Designing a minibinder against an aldehyde-activating protein

The target is an aldehyde-activating protein from Pseudomonadota.

Target sequence: MRPCSNRSFPPSMKEHPMSQHQGQCHCGAIRYLLKMKPMRVVNCHCNFCRSHTGAPFSTFAAVAQTRFEIEMGEEHLSRYKVGERGIKHFCSQCGTPLFNQNHKFPGLNMVYLGTLANAHNFTPAINVWCDSKLDWVDGVGTIESKGQGVERS

Starting binder sequence: DLEYLKPEDREEVRKMLAPFKFYIMNMGDSDLSEKEVHKLRKRLLRKFKENGLTEAYMEETLNQ

Backbone model:
């Protein structure tokens, strides 16, 4: 049984210009392309972003819908409607959340940064809903750190 | 600069682009309400279409 996997993304089936960025779900069934740089990269600390993913906050790349393309596996893209707030899109095969559409931001897809192959190239520029932020998040860099998993003797 | 727009539309479009971009950059923390931003986006798109431009062109302009 494999521990936490550091999988690389598979090669693209198409050549992409330098300004395009690839992403996929964990299992690879769904692949998408961003055709422009993100307009904003955001950490959202709201209670919904925590409950939806089980993570302490969510990091999104805000991208115009006209510049977002599902290259592969659209038939595996499932939706979860959240009242009047929006629509969550995720992979039906592995459950990976991929992007959200929110009525508050017409014309944008809020893409989960962690599903981008080049996620390292993007830095959050703003934290929102900080009134709901978990207090320990500010000190995450001071917690004991390992390069990989914990070894047992 | 908006040179691709008819001269009479440039100032109106400029006045709409700035507050819309500010809304996005601040993730909705602005003087615009949600309803106002939807109306603003519709007006922007209408002006671009009247000038023979696409929604994708408008989005590229916003991201500059």
């Amino acid at each position: 049984m494999r521990p936490c996997s550091n999988r690389s993304f598979p090669p693209s089936m198409k050549e992409h210009p330098m300004s395009q960025h690839q992403g996929q779900c964990h299992c690879g069934a769904i692949r998408y392309l961003l055709k422009m740089k993100p307009m904003r990269v955001v950490n959202c600390h709201c209670n919904f972003c925590r409950s939806h993913t089980g993570a302490p906050f969510s990091t999104f790349a805000a991208v115009a819908q006209t510049r977002f393309e599902i290259e592969m596996g659209e038939e595996h893209l499932s939706r979860y409607k959240v009242g009047e707030r929006g629509i969550k899109h995720f992979c039906s095969q592995c459950g990976t959340p991929l992007f959200n559409q929110n009525h508050k931001f017409p014309g944008l897809n809020m893409v989960y940064l962690g599903t981008l192959a080049n996620a390292h190239n993007f830095t959050p520029a703003i934290n929102v809903w900080c009134d709901s932020k978990l207090d320990w998040v500010d000190g995450v860099g001071t917690i004991e750190s390992k390069g990989q998993g914990v070894e047992r003797s | 600069d908006l040179e691709y727009l008819k001269p009479e539309d440039r100032e109106e479009v400029r006045k709409m682009l700035a507050p819309f971009k500010f809304y996005i950059m601040n993730m909705g923390d602005s003087d615009l309400s949600e309803k106002e931003v939807h109306k603003l986006r519709k007006r922007l798109l209408r002006k671009f279409k009247e000038n023979g431009l696409t929604e994708a062109y408008m989005e590229e302009t916003l991201n500059q």

All structures and binding changes described here are computed predictions, not laboratory measurements.

What does Phe20→Leu, in the binder's first helix, do to the starting design?

Result: It is predicted to weaken binding greatly. Phe20 has no consistent contact with the target, yet with leucine the binder cannot be placed reliably. The contacts do not explain this, though the ring may support the binder's own fold.

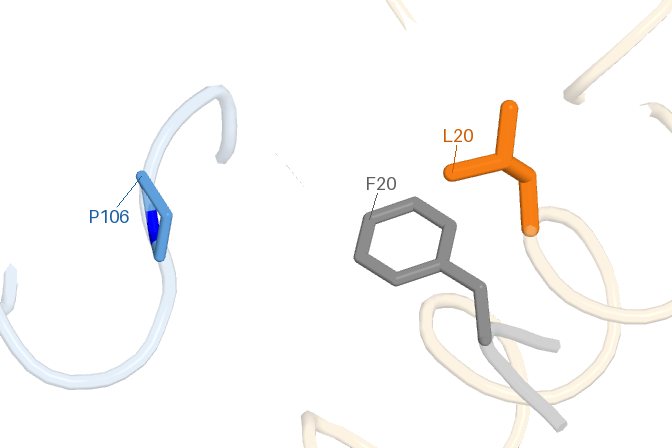
Phe20→Leu near target Pro106, with the old side chain in gray, the new one in orange and the target in blue. In every panel, a dashed line is a polar contact in that particular model; the description keeps to bonds found in a majority of the models.

How does the starting design respond to Tyr23→Leu/Met25→Phe, also in the first helix?

Result: The modelled interface deteriorates sharply. Tyr23 hydrogen-bonds to the backbone of target Lys104 and rests against target Phe105, while Met25 lies along target Arg40 and bonds to it through the binder's backbone. Leucine lacks tyrosine's hydroxyl, and phenylalanine is stiffer than methionine, so either could be responsible.

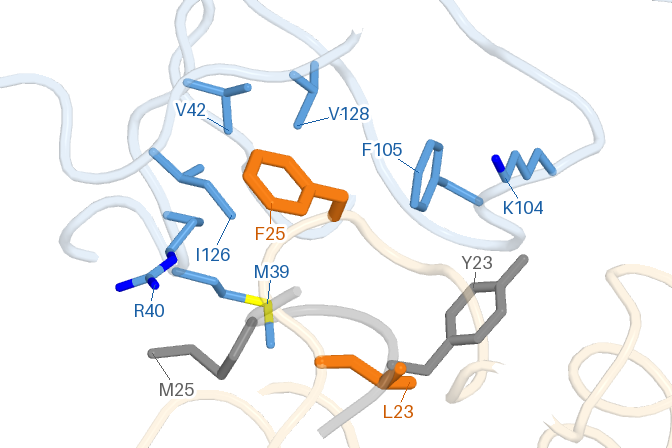
Tyr23→Leu/Met25→Phe overlaid on the earlier pose, with target Arg40, Lys104 and Phe105.

What happens with Phe20→Leu/Glu59→Arg, which includes a charge reversal in the binder's third helix?

Result: Predicted binding is far weaker than in the starting design. Glu59 originally sits against target Ala64, but Phe20→Leu causes a large loss by itself, so this variant shows only that arginine does not rescue it.

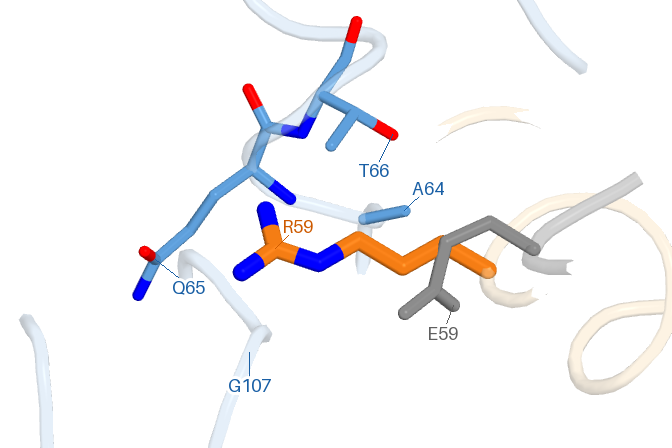
Glu59→Arg overlaid on the earlier pose, with target Ala64, Gln65, Thr66 and Gly107.

How does Leu62→Phe/Asn63→Gln, near the binder's C-terminus, fare?

Result: It is predicted to weaken binding severely, so the starting design stays. Leu62 only grazes target Met39, whereas Asn63 nestles against target Met36 and Met39 and hydrogen-bonds to the backbone of target Lys37. Both replacements are larger and may crowd this patch, but their effects cannot be separated.

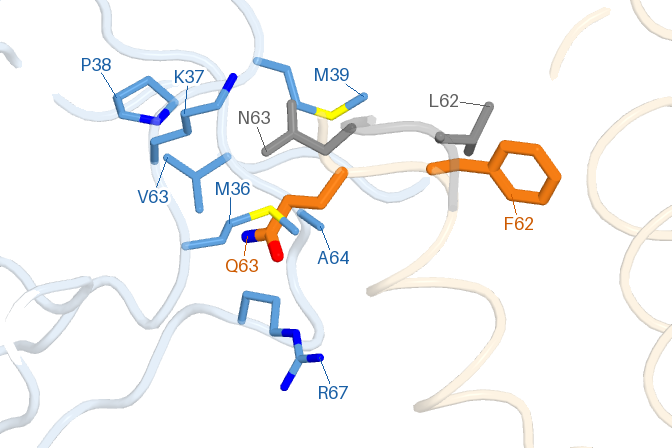
Leu62→Phe/Asn63→Gln overlaid on the earlier pose, with target Met36, Lys37 and Met39.

What follows from Tyr4→Phe/Glu60→Asp, in an early binder loop and the third helix?

Result: The modelled interface improves, and this variant becomes the best design so far, carrying both substitutions forward. Neither residue at position 4 holds a steady contact with the target. Asp60 keeps the salt bridge that Glu60 makes with target Arg67 and also meets target Met36. The shorter acid may fit more snugly, although the pair does not isolate its effect.

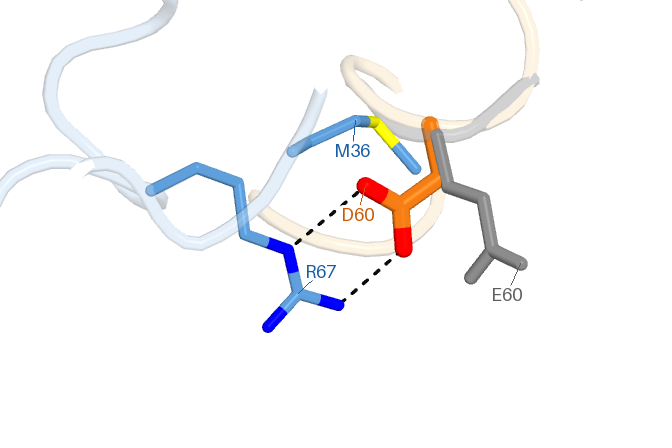
Glu60→Asp with target Met36 and Arg67.

What is the effect of Val37→Asp, in the binder's second helix?

Result: Predicted binding falls far below that of the best design so far. Val37 makes only glancing contact with target Lys104 and Pro106. A plausible cause is that aspartate puts a charge beside the nonpolar proline ring, where shedding water would be costly.

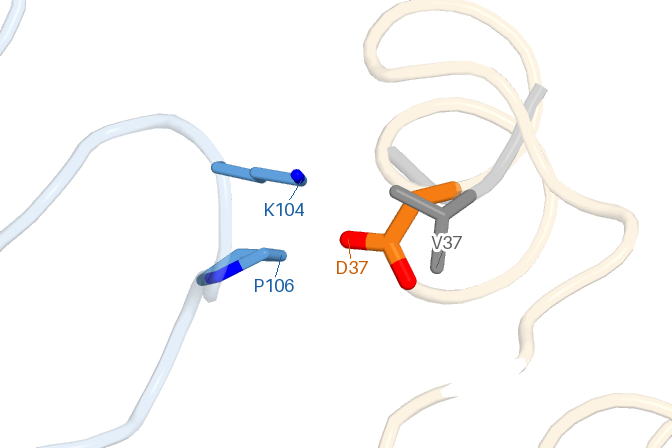
Val37→Asp overlaid on the earlier pose, with target Lys104 and Pro106.

How does the binder fare with Asp60→Tyr/Asn63→Asp in its third helix?

Result: The modelled interface deteriorates badly. Tyrosine cannot reproduce the salt bridge from Asp60 to target Arg67. Aspartate at 63 brings charge to the spot beside target Met36 and Met39, and it lacks the amide that can donate a hydrogen bond to the backbone of target Lys37. Either change could account for the loss.

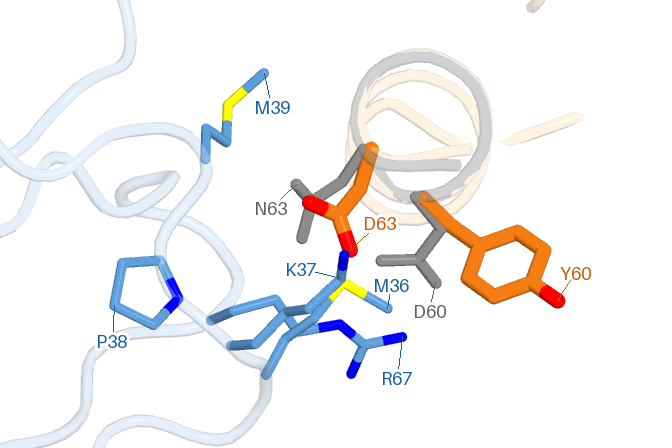
Asp60→Tyr/Asn63→Asp overlaid on the earlier pose, with target Met36, Lys37, Met39 and Arg67.

What does Tyr23→Trp do in the binder's first helix?

Result: Predicted binding is essentially unchanged, and Tyr23 is retained. Tryptophan preserves both the hydrogen bond to the backbone of target Lys104 and the contact with target Phe105. It also leans on Lys104, while binder Glu34 loses its packing against target His103. An aromatic side chain that can donate a hydrogen bond appears to suit this site at either size.

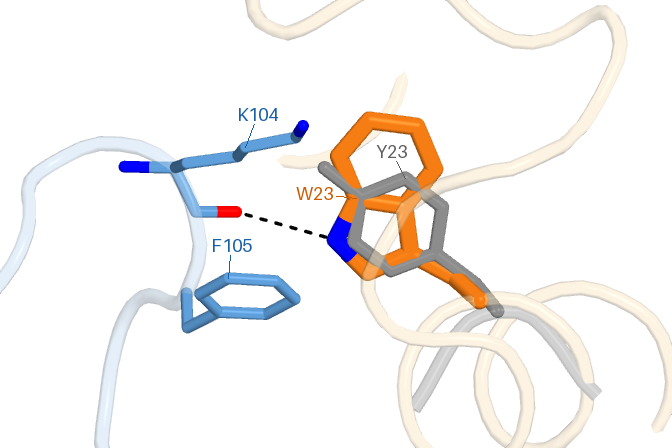
Tyr23→Trp with target Lys104 and Phe105.

What comes of Met27→Leu/Glu59→Gly, in the loop after the binder's first helix and in its third helix?

Result: The pair is predicted to weaken binding markedly. Met27 reaches across target Arg40, Val42, Phe105 and Val128, a largely nonpolar surface that branched leucine may follow less well. Glycine removes the side chain that meets target Ala64 and may loosen the helix. The loss cannot be assigned to just one of them.

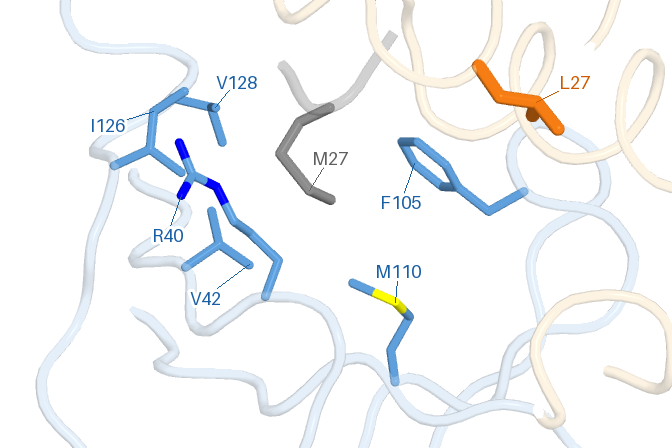
Met27→Leu overlaid on the earlier pose, with target Arg40, Val42, Phe105 and Val128.

How does Phe4→Tyr/Pro19→Ala, which restores the binder's original loop residue and alters its first helix, compare?

Result: The modelled interface holds about level, so the best design so far keeps Phe4 and Pro19. Neither position engages the target steadily, before or after. Elsewhere, binder Met27 gains contact with target Ile126, and binder Asp60 loses contact with target Met36. The tolerated return of tyrosine suggests that Asp60 supplies the earlier gain, though Pro19→Ala clouds the comparison.

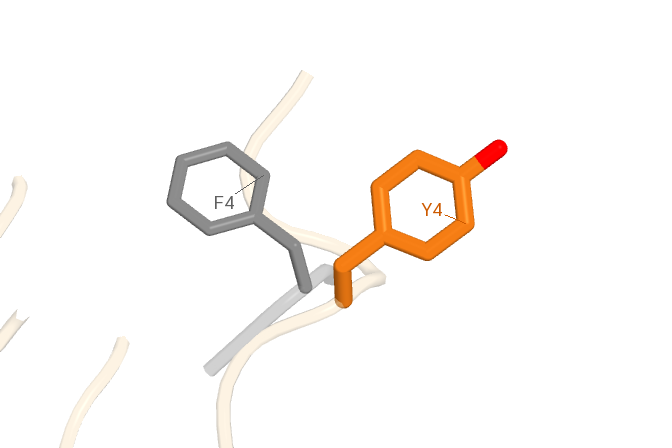
Phe4→Tyr, with no target residue close enough to be drawn.

What happens with Gly28→Ile/Leu62→Lys, in a binder loop and the third helix?

Result: Predicted binding drops steeply. Gly28 just brushes target Lys104 and Phe105, as Leu62 does target Met39, so little direct contact is at stake. Isoleucine may be too bulky for the loop or restrict its backbone, or lysine's charge may sit poorly beside the methionine.

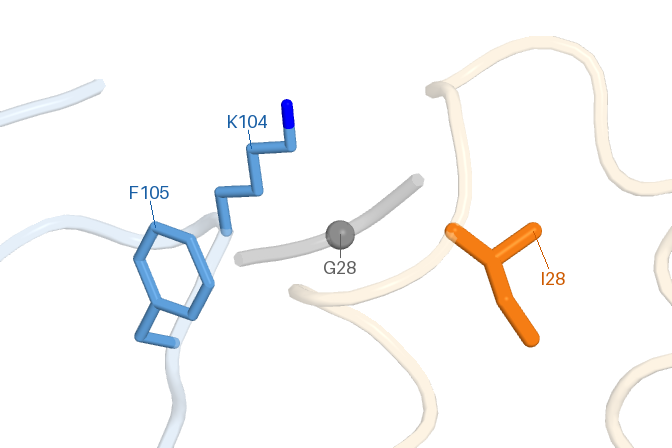
Gly28→Ile overlaid on the earlier pose, with target Lys104 and Phe105.

What does Asp60→Val do on its own in the binder's third helix?

Result: It is predicted to weaken binding greatly. Valine could in principle still touch target Met36, but it cannot form a salt bridge with target Arg67. Glutamate and aspartate are both accommodated here, unlike the variants with valine or tyrosine, which suggests that the negative charge matters.

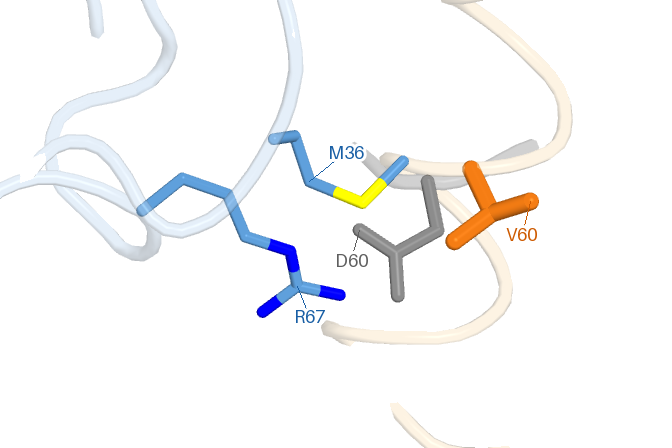
Asp60→Val with target Met36 and Arg67.

How does Glu34→Tyr/Arg41→Leu, in the binder's second helix, turn out?

Result: The modelled interface deteriorates severely. In the best design so far, Glu34 forms a salt bridge with target Arg85 and lies against target His103 and Lys104. Arg41 rests on target Pro106 and hydrogen-bonds to its backbone. The new side chains can supply neither that salt bridge nor that hydrogen bond, and either loss may matter.

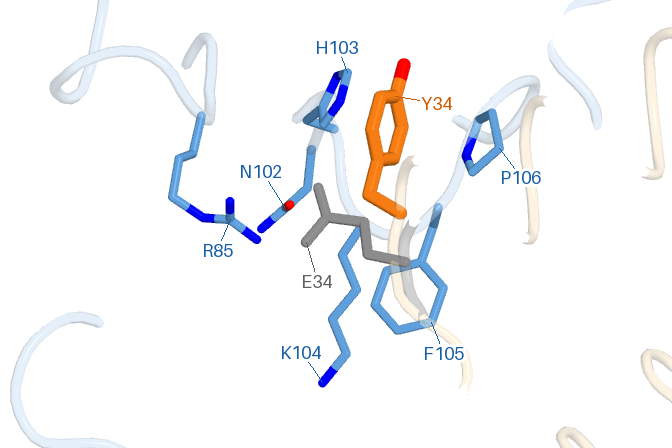
Glu34→Tyr overlaid on the earlier pose, with target Arg85, His103 and Lys104.

What is the effect of Met27→Pro in the binder's loop?

Result: Much weaker binding is predicted. Proline lacks the reach that lets methionine cover target Arg40, Val42, Phe105 and Val128, and its ring constrains the backbone. This single substitution points to the importance of position 27, whether through packing, loop shape or both.

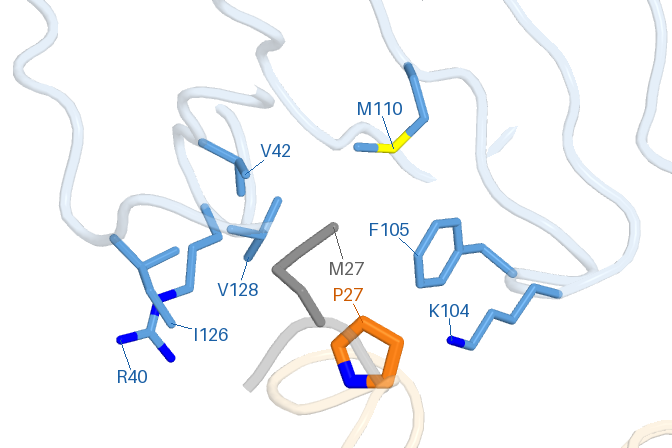
Met27→Pro with target Arg40, Val42, Phe105 and Val128.

What follows from Tyr23→Ile/Glu34→Asp, in the binder's first and second helices?

Result: The modelled interface becomes far poorer. Isoleucine has neither the ring that meets target Phe105 nor a donor for the backbone of target Lys104. Aspartate keeps the charge of Glu34 but may fall short of target Arg85 and His103. Both variants with an aliphatic residue at 23 fare poorly, but each carries another substitution, so the need for a ring remains an inference.

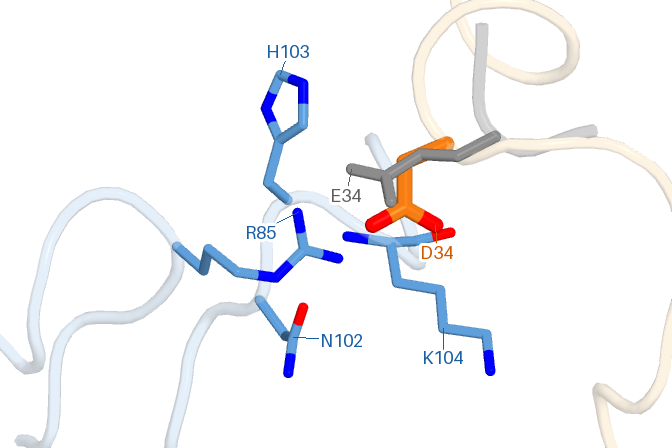
Glu34→Asp overlaid on the earlier pose, with target Arg85, His103 and Lys104.

How does the binder respond to Ile24→Ser in its first helix?

Result: The substitution is predicted to weaken binding by a wide margin. Ile24 makes a hydrophobic contact with target Leu108. Small, polar serine probably leaves that surface uncovered and may also make the helix less stable.

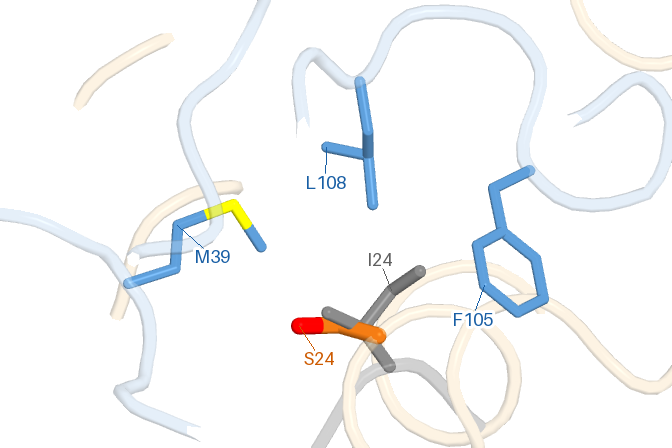
Ile24→Ser with target Met39, Phe105 and Leu108.

What comes of Met27→Arg/Gly28→Ala, at neighboring positions in the binder's loop?

Result: The modelled interface deteriorates sharply. Arginine is long like methionine, but it would bring a positive charge to target Val42, Phe105 and Val128, next to the like charge of target Arg40. Alanine adds a methyl group where Gly28 skims target Lys104 and Phe105. Either or both may disturb the loop's fit.

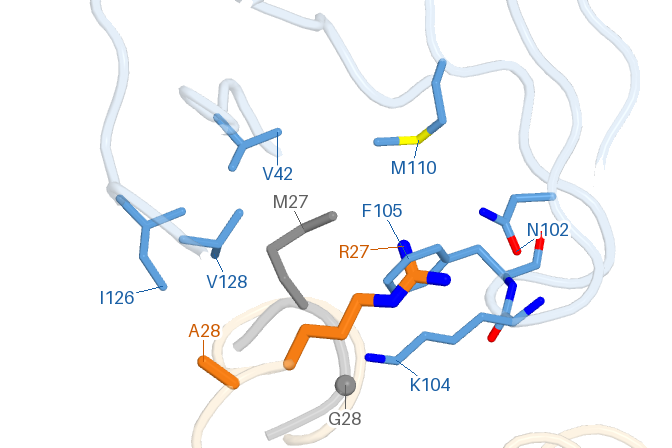
Met27→Arg/Gly28→Ala overlaid on the earlier pose, with target Val42, Lys104, Phe105 and Val128.

What does Glu59→Trp do in the binder's third helix?

Result: It is predicted to strengthen binding greatly, and the variant becomes the best design so far. Glutamate touches only target Ala64, whereas tryptophan spreads over target Met39, Ala64, Gly107 and Leu108. Binder Asn63 also gains packing and a further hydrogen bond with target Lys37. The broad indole ring probably buries a nonpolar patch that glutamate leaves mostly open.

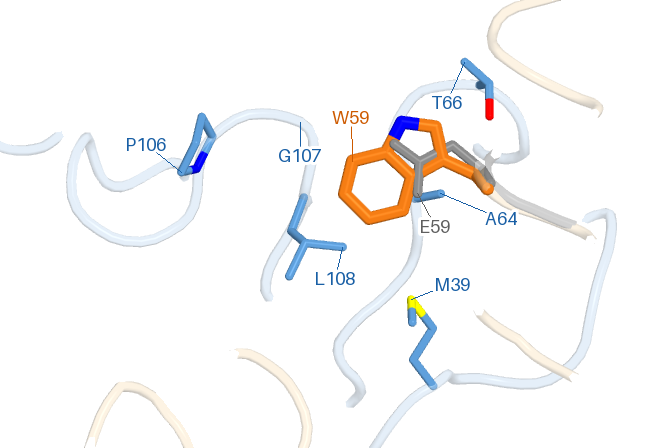
Glu59→Trp, with the old binder overlaid on the new pose, beside target Met39, Ala64, Gly107 and Leu108.

The best design overall carries Tyr4→Phe/Glu59→Trp/Glu60→Asp. Its interface is modelled with confidence, and it is predicted to bind far more strongly than the starting design.

Final binder sequence: DLEFLKPEDREEVRKMLAPFKFYIMNMGDSDLSEKEVHKLRKRLLRKFKENGLTEAYMWDTLNQ

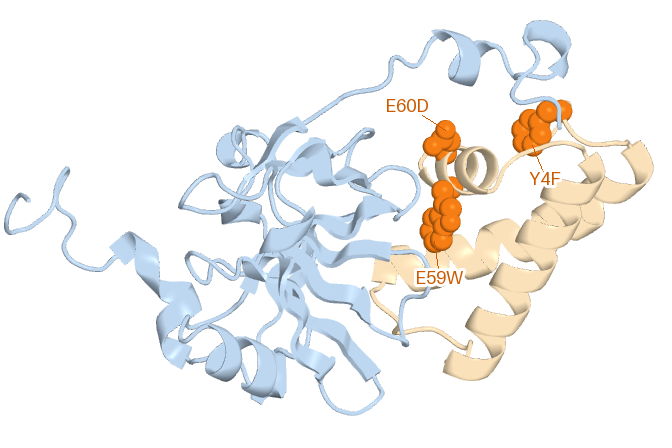
The whole final complex, with the target in pale blue, the binder in pale orange and the side chains that differ from the start as orange spheres.

Against this target, the predictions favor nonpolar anchors bordered by well-placed polar groups. The clearest gain comes from tryptophan at binder position 59, over target Met39, Ala64, Gly107 and Leu108, a patch it shares with the binder's hydrophobic Ile24. Position 27 favors long, flexible methionine, which in the final design covers target Val42, Phe105, Met110 and Val128. Position 23 accepts tyrosine or tryptophan beside target Lys104 and Phe105, and position 60 favors an acid facing target Arg67.

The modelled interface also keeps binder Met25 on target Arg40, binder Glu34, His38 and Arg41 along the target's His103 to Pro106 loop, and binder Asn63 at target Lys37, although no variant tests these individually. The predictions argue against removing the charge at binder position 60, or placing serine at 24, proline at 27 or aspartate at 37. They also favor keeping binder Phe20, since a residue with no steady target contact is not necessarily free to change.